The starting design was a 72-residue minibinder directed at a DinB family protein from Cytophagales, or possibly one domain of it.

Target: MNTRLLLIIVFCIVGVSAHSQSNFAIEFGPVWQRAKTYTIKMAEAMPEKFYQYKPTKDAKTFEEELTHITNNIGFLQYYVTGVKANFLDGFKKTGKSKSETLSMLNKAFDAITQQIEKLQDKEAKHSVKFFAKNVAMTKKGIYYLIRDHLTHHRAQLVVYLRLKGIKPPRYVGW

Starting design: DAELARIRARLSRFSPAQLDRLRDAIEDFIDGDGPDDVVVNVSGDDDDPDGRLTYSELMLAGFALHQIERLQ

Computed backbone of the complex, before any changes:
Amino acid sequence: MNTRLLLIIVFCIVGVSAHSQSNFAIEFGPVWQRAKTYTIKMAEAMPEKFYQYKPTKDAKTFEEELTHITNNIGFLQYYVTGVKANFLDGFKKTGKSKSETLSMLNKAFDAITQQIEKLQDKEAKHSVKFFAKNVAMTKKGIYYLIRDHLTHHRAQLVVYLRLKGIKPPRYVGW
Amino acid sequence: DAELARIRARLSRFSPAQLDRLRDAIEDFIDGDGPDDVVVNVSGDDDDPDGRLTYSELMLAGFALHQIERLQ
Repeated sequence: MNTRLLLIIVFCIVGVSAHSQSNFAIEFGPVWQRAKTYTIKMAEAMPEKFYQYKPTKDAKTFEEELTHITNNIGFLQYYVTGVKANFLDGFKKTGKSKSETLSMLNKAFDAITQQIEKLQDKEAKHSVKFFAKNVAMTKKGIYYLIRDHLTHHRAQLVVYLRLKGIKPPRYVGW
Repeated sequence: DAELARIRARLSRFSPAQLDRLRDAIEDFIDGDGPDDVVVNVSGDDDDPDGRLTYSELMLAGFALHQIERLQ
């Protein structure tokens, strides 16, 4: 085996791996990182003693809403990856502590970050069947749905903070 | 995953109408805007224990339904 040829092959492989990033990851990665930052700051701003607070009898508690966000991420990402997320075990617990709730929420955010970093542009455009009958979505469309669902529930949770007299952290949209 | 396999076996016995009710239950549950303390029954017979699904079972049912549909 030629030593010069081996060095060229190793250099090319390392070089490609070090610089390869999809257009979807470039566009969506910063959006997702800002979403994580604001959501975690918002969730940290609620004191432990209010994690089981709910504004009405029919509402979810603050903890249950964050758990729902975590579980929605785990559910929707399955239609992209085909892999059940390990943080879905949180579906089976109620009345979780602030620390446990934040830990699982962080795992959900980090899982999506890792998936986005690996997703090739050709794959991101692939259509997959969805759980709804006769509905298909692109893989990137599912990530946008994950972000949209997160925004929907997070905005409600900002009101929970205000109802407890807590000033919400500054919004991070840019 | 043994729990997912058990759910998939249950779903294989569902009629098309039961599967449609299951999809509606999953959609309503994933939306997450209402209370979620209700166990859902999708059999069309509320007394049928095989049609009753908890929160965690609805999530697994979505995954199982997807697996079944990929084989067809």

Binder helices 2 and 3 lay against the target's aromatic residues F75, Y78, F91 and F131. The end of helix 2 and the following loop hydrogen-bonded to target histidines and K60, while binder D1 and D20 formed salt bridges with target K84 and K133. All structures and binding changes here were computed, not measured, and outcomes follow how a structure prediction model scored each variant's interface.

## Round 1: D20V

D20, in binder helix 2, formed a salt bridge with target K133. Replacing it with valine made the modelled interface deteriorate, and the starting design remained the current lead. V20 found no lasting partner and the binder settled differently, probably because valine cannot pair with the lysine's charge.

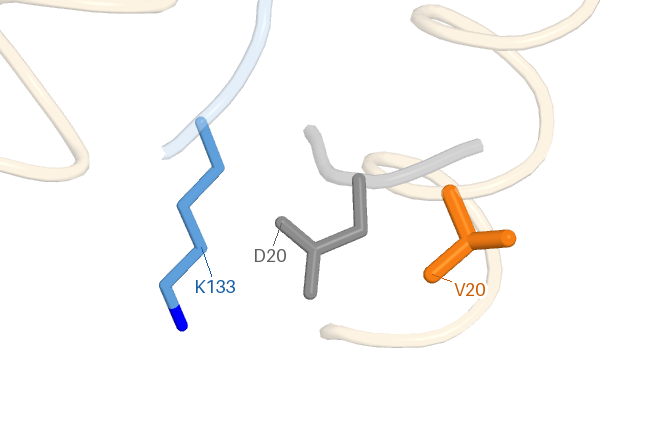
D20V near target K133, with the old side chain gray, the new one orange and target residues blue. Each close-up shows one of several predicted models, with close polar atoms joined by dashes; the text counts only contacts that most of the models share.

## Round 2: G32N/P35H

In the binder loop, the G32 backbone hydrogen-bonded to target K60, and P35 grazed target D58. The variant ranked about level with the current lead and was not kept. N32 only brushed K60 and H35 made no regular contact, suggesting some tolerance in this loop.

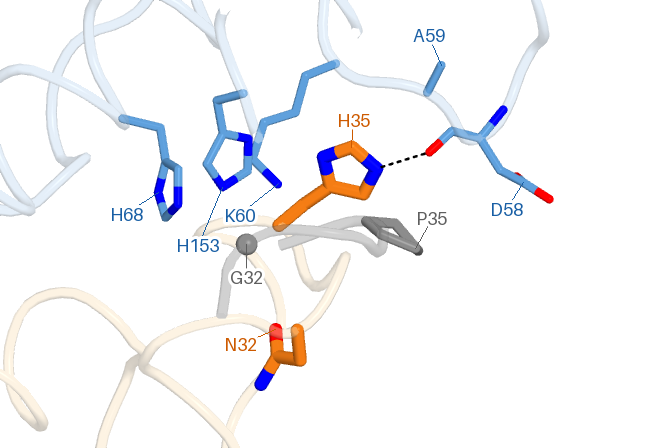
G32N/P35H with target D58, K60, H68 and H153.

## Round 3: I30Q/L60I

Binder I30, in helix 2, rested against target F75 and hydrogen-bonded through its backbone to target H68 and H149. Binder L60, in helix 3, touched target K84. The double mutant was inferior by the score and was discarded. It could not be placed reliably on the target. Polar glutamine may suit the aromatic surface poorly, although L60I could also have contributed.

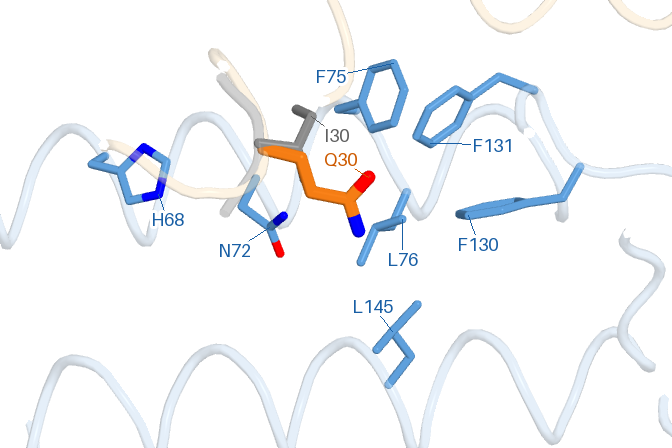
I30Q with target H68, F75 and F131.

## Round 4: Y55N

Y55, in binder helix 3, hydrogen-bonded to target H68 and leaned on target F91. The predicted effect of asparagine was positive, and this variant became the current lead. N55 had no persistent target contact, so the contacts do not explain the gain, though the tyrosine's interactions were evidently dispensable.

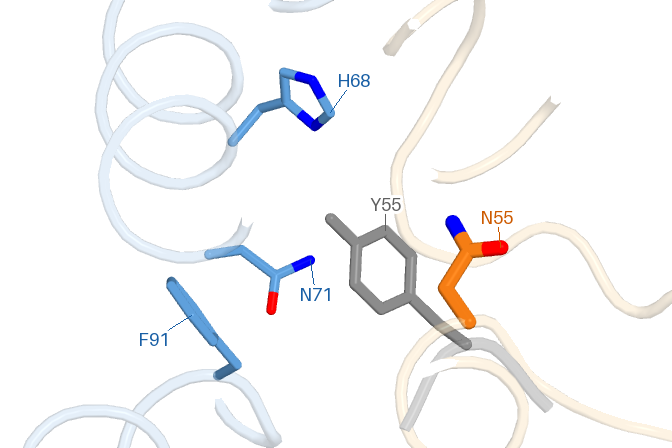
Y55N with target H68, N71 and F91.

## Round 5: D36E

Binder loop residue D36 formed a salt bridge with target K60. Lengthening it to glutamate left the score essentially unchanged, and the mutation was set aside. E36 lay against target E64 instead, an exchange with no apparent net benefit in this design.

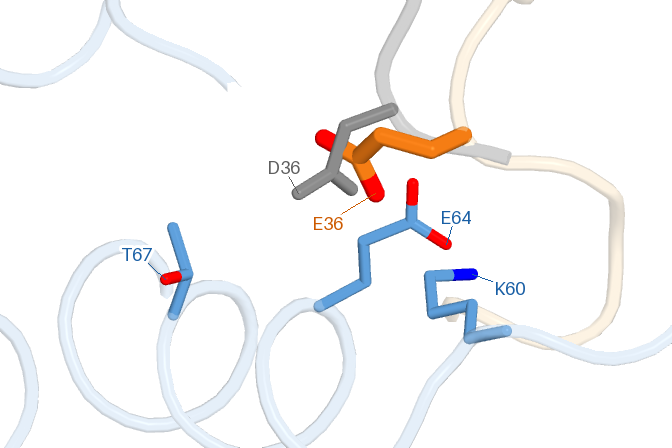
D36E with target K60, E64 and T67.

## Round 6: I30Q/L65F

Binder I30 now touched both F75 and F131 of the target, alongside its backbone hydrogen bonds. L65, in binder helix 3, just reached target F131. The variant ranked far lower and was dropped. As in round 3, no dependable binding arrangement emerged. That casts suspicion on the shared I30Q, though the bulkier F65 may have added to the loss.

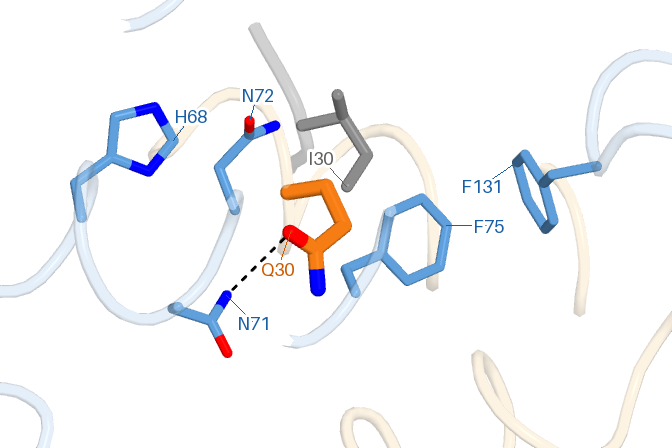
I30Q with target H68, N72, F75 and F131.

## Round 7: R23K/M59Y

R23, in binder helix 2, lay along target A132 and K133, while M59, in helix 3, nestled among target F75, L88 and F91. The modelled interface deteriorated sharply, so the current lead stood. K23 only skimmed target F131. Y59 met target N71, G74 and F75 but no longer L88 or F91. A rigid ring may fit this hydrophobic patch less well than flexible methionine, but neither mutation was tested alone.

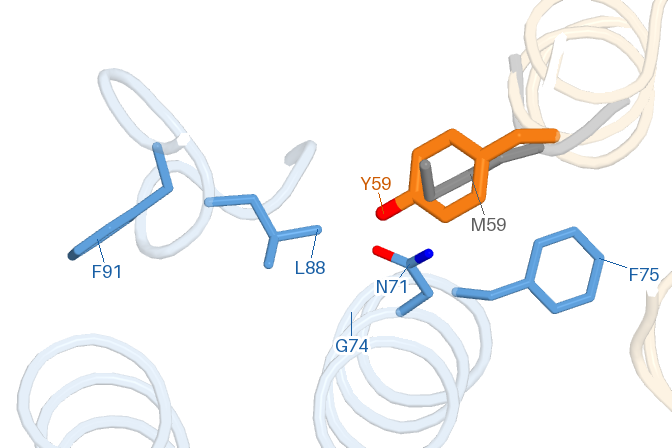
M59Y with target N71, G74, F75, L88 and F91.

## Round 8: I30F/H66R

Binder I30 sat against target F75 and F131, and H66, in binder helix 3, against target Y78, Y79 and K129. By the score, this variant was inferior, and it was not retained. F30 reached further, to target N72 and L76, but the binder moved, and R66 kept only K129. The larger ring may have displaced the binder, or losing the tyrosine contacts may have been costly.

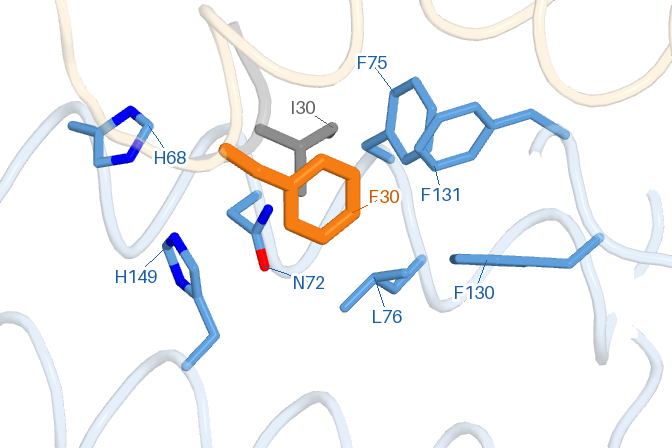
I30F with target N72, F75, L76, F131 and H149.

## Round 9: E27A/F29W

In binder helix 2, E27 touched target F131 and F29 made only glancing contact with target H68. The modelled interface improved, and both mutations entered the current lead. A27 preserved the F131 contact, while W29 spread across target H68, N71 and F75. The broader indole plausibly filled spare room, although removing a charge beside F131 may also have helped.

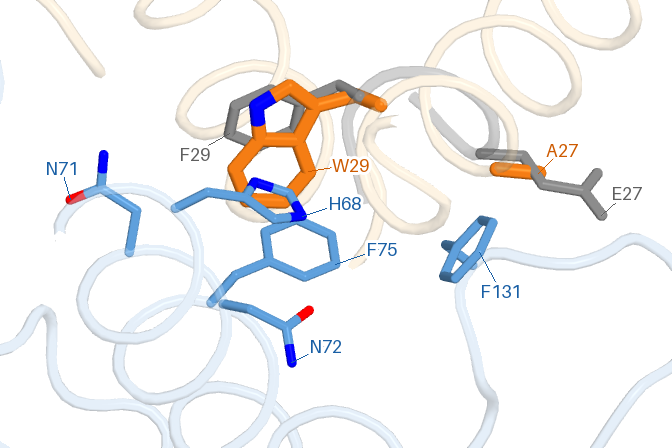
E27A/F29W with target H68, N71, F75 and F131.

## Round 10: E3A

E3, in binder helix 1, had no consistent target partner in the current lead. The predicted effect of alanine was neutral, and it was not adopted. A3 also made no stable contact, consistent with a peripheral position.

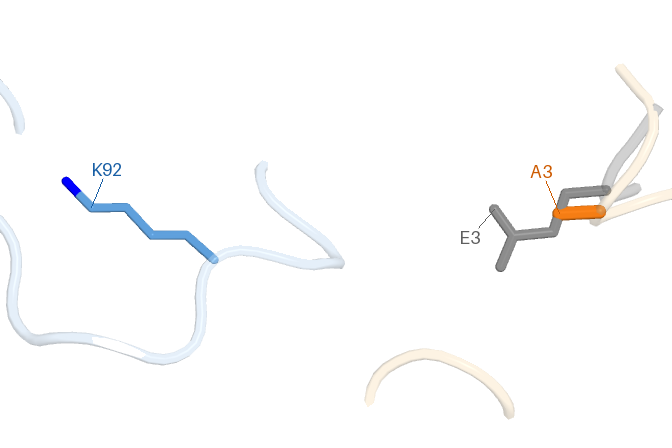
E3A near target K92.

## Round 11: F63R/Q67E

In binder helix 3, F63 lay among target F75, Y78, K84 and L88, and Q67 hydrogen-bonded to target Y78. This pair ranked lower and was rejected. E67 maintained the hydrogen bond, but R63 lost F75 and L88, and binder S56 and M59 lost target F91. Placing a positive charge in a hydrophobic patch beside a lysine is the likelier cause, though it was not isolated.

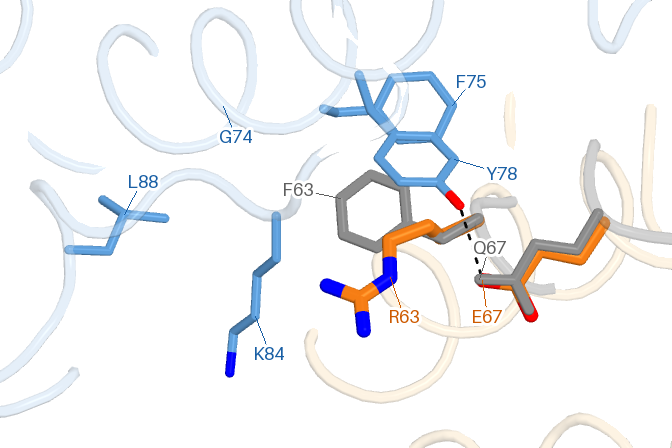
F63R/Q67E with target F75, Y78, K84 and L88.

## Round 12: D36E

Binder D36 still paired with target K60, and now also sat close to the like-charged target E64. On this background glutamate was superior by the score and joined the current lead. E36 again lay against E64. Its longer side chain may have let the carboxylate avoid repulsion, but given the neutral round 5, any benefit seems to depend on context.

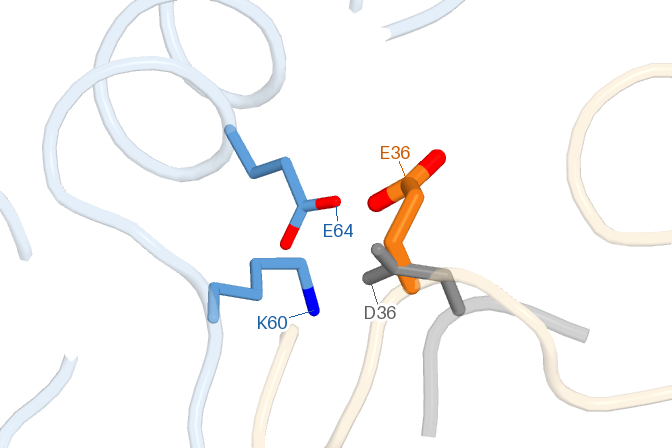
D36E with target K60 and E64.

## Round 13: A2P

A2, at the start of binder helix 1, made no sustained target contact. With proline, the modelled interface neither improved nor deteriorated, and the current lead was unchanged. P2 likewise stayed clear of the target, and proline is generally tolerated at the beginning of a helix.

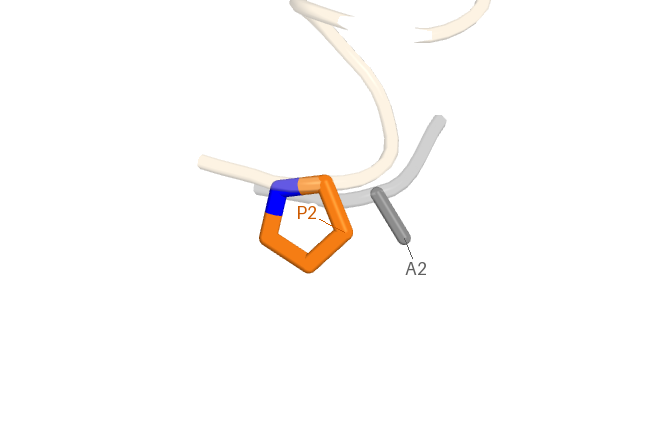
A2P, with no target residue close enough to be drawn.

## Round 14: A27V/L65A

Binder A27 rested on target F131, which binder L65 touched only lightly. The predicted effect was strongly negative, and neither mutation was kept. V27 contacted target A132 instead, A65 met F131, and binder D20 and R23 both lost target K133. Branched valine may have nudged helix 2 aside, or shortening L65 may have loosened the binder's own packing.

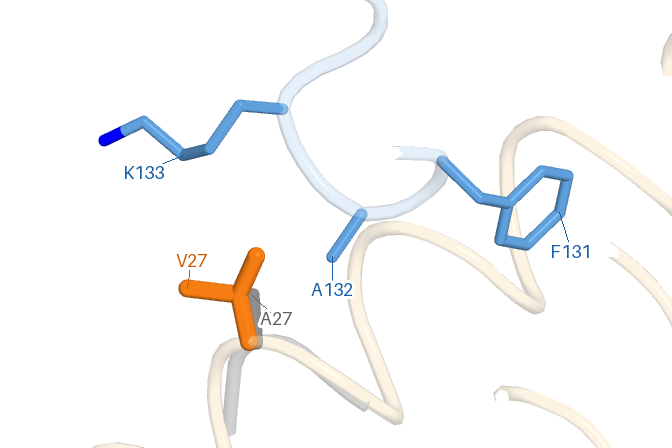
A27V with target F131, A132 and K133.

## Round 15: S56Q

S56, in binder helix 3, lacked a regular target contact at this stage. The glutamine variant ranked about the same and was not carried forward. Both Q56 and binder M59 reached target F91, but these added contacts apparently counted for little.

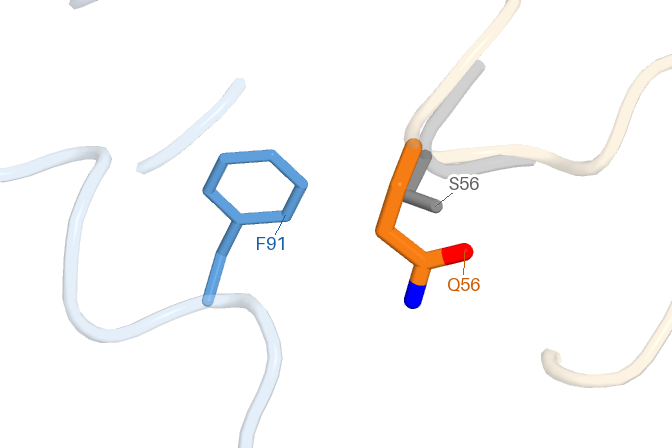
S56Q with target F91.

## Round 16: L4I/Q18E

Neither L4, in binder helix 1, nor Q18, in helix 2, engaged the target consistently. The double mutant ranked higher and became the current lead. I4 merely grazed target K84, and E18 still had no partner. Elsewhere, binder E3 formed a salt bridge with target K92, and binder S56 and M59 regained target F91. The gain was therefore probably indirect and cannot be assigned to either mutation.

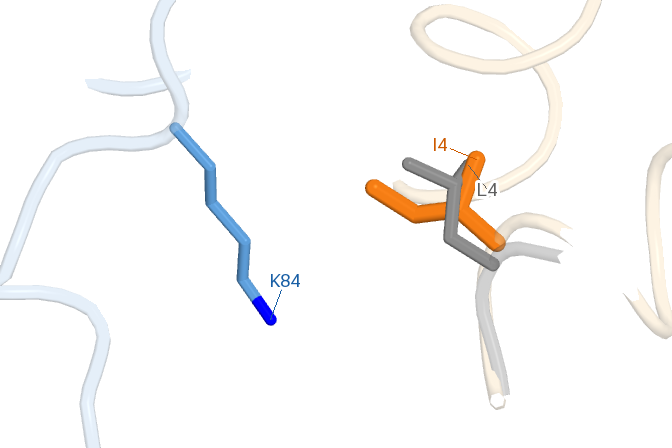
L4I near target K84.

## The final design

The round 16 variant was the best overall, carrying L4I/Q18E/E27A/F29W/D36E/Y55N. It ranked far higher than the starting design, and its interface was predicted with confidence.

Final design: DAEIARIRARLSRFSPAELDRLRDAIADWIDGDGPEDVVVNVSGDDDDPDGRLTNSELMLAGFALHQIERLQ

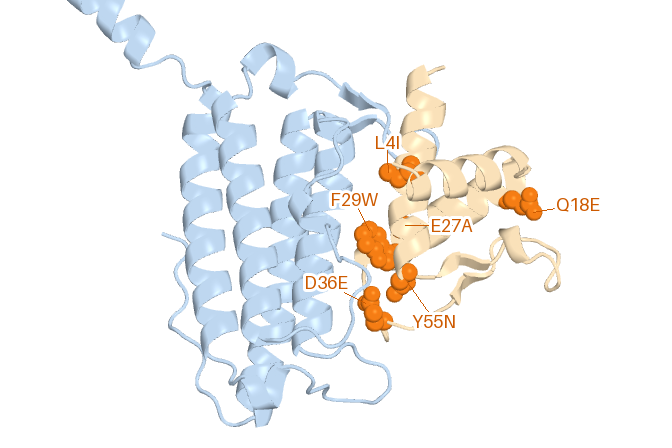
The final complex, with the target pale blue, the binder pale orange and side chains that differ from the start as orange spheres.

## What the target favors

The predictions favor a binder that covers target F75, L88, F91 and F131 with well-fitted nonpolar side chains: isoleucine at binder positions 26 and 30, flexible methionine at 59 and phenylalanine at 63. They also favor tryptophan at 29 together with a small alanine at 27, and asparagine over tyrosine at 55.

Around this core, the preferred design set acidic binder residues against target lysines, chiefly D20 against K133 and, in the final model, E36 against K60. Binder R23 lay along target residues 131 to 133, binder H66 and Q67 met target Y78, and the backbone of binder residues 30 and 31 hydrogen-bonded to target histidines.

The clearest change to avoid is replacing the charged binder D20 with a nonpolar residue. Evidence from paired mutations also argues against polar or charged side chains at binder positions 30 and 63, larger rings at 30 and 59, valine at 27, and changes to R23, L65 or H66. Extra contacts alone did not ensure better predicted binding.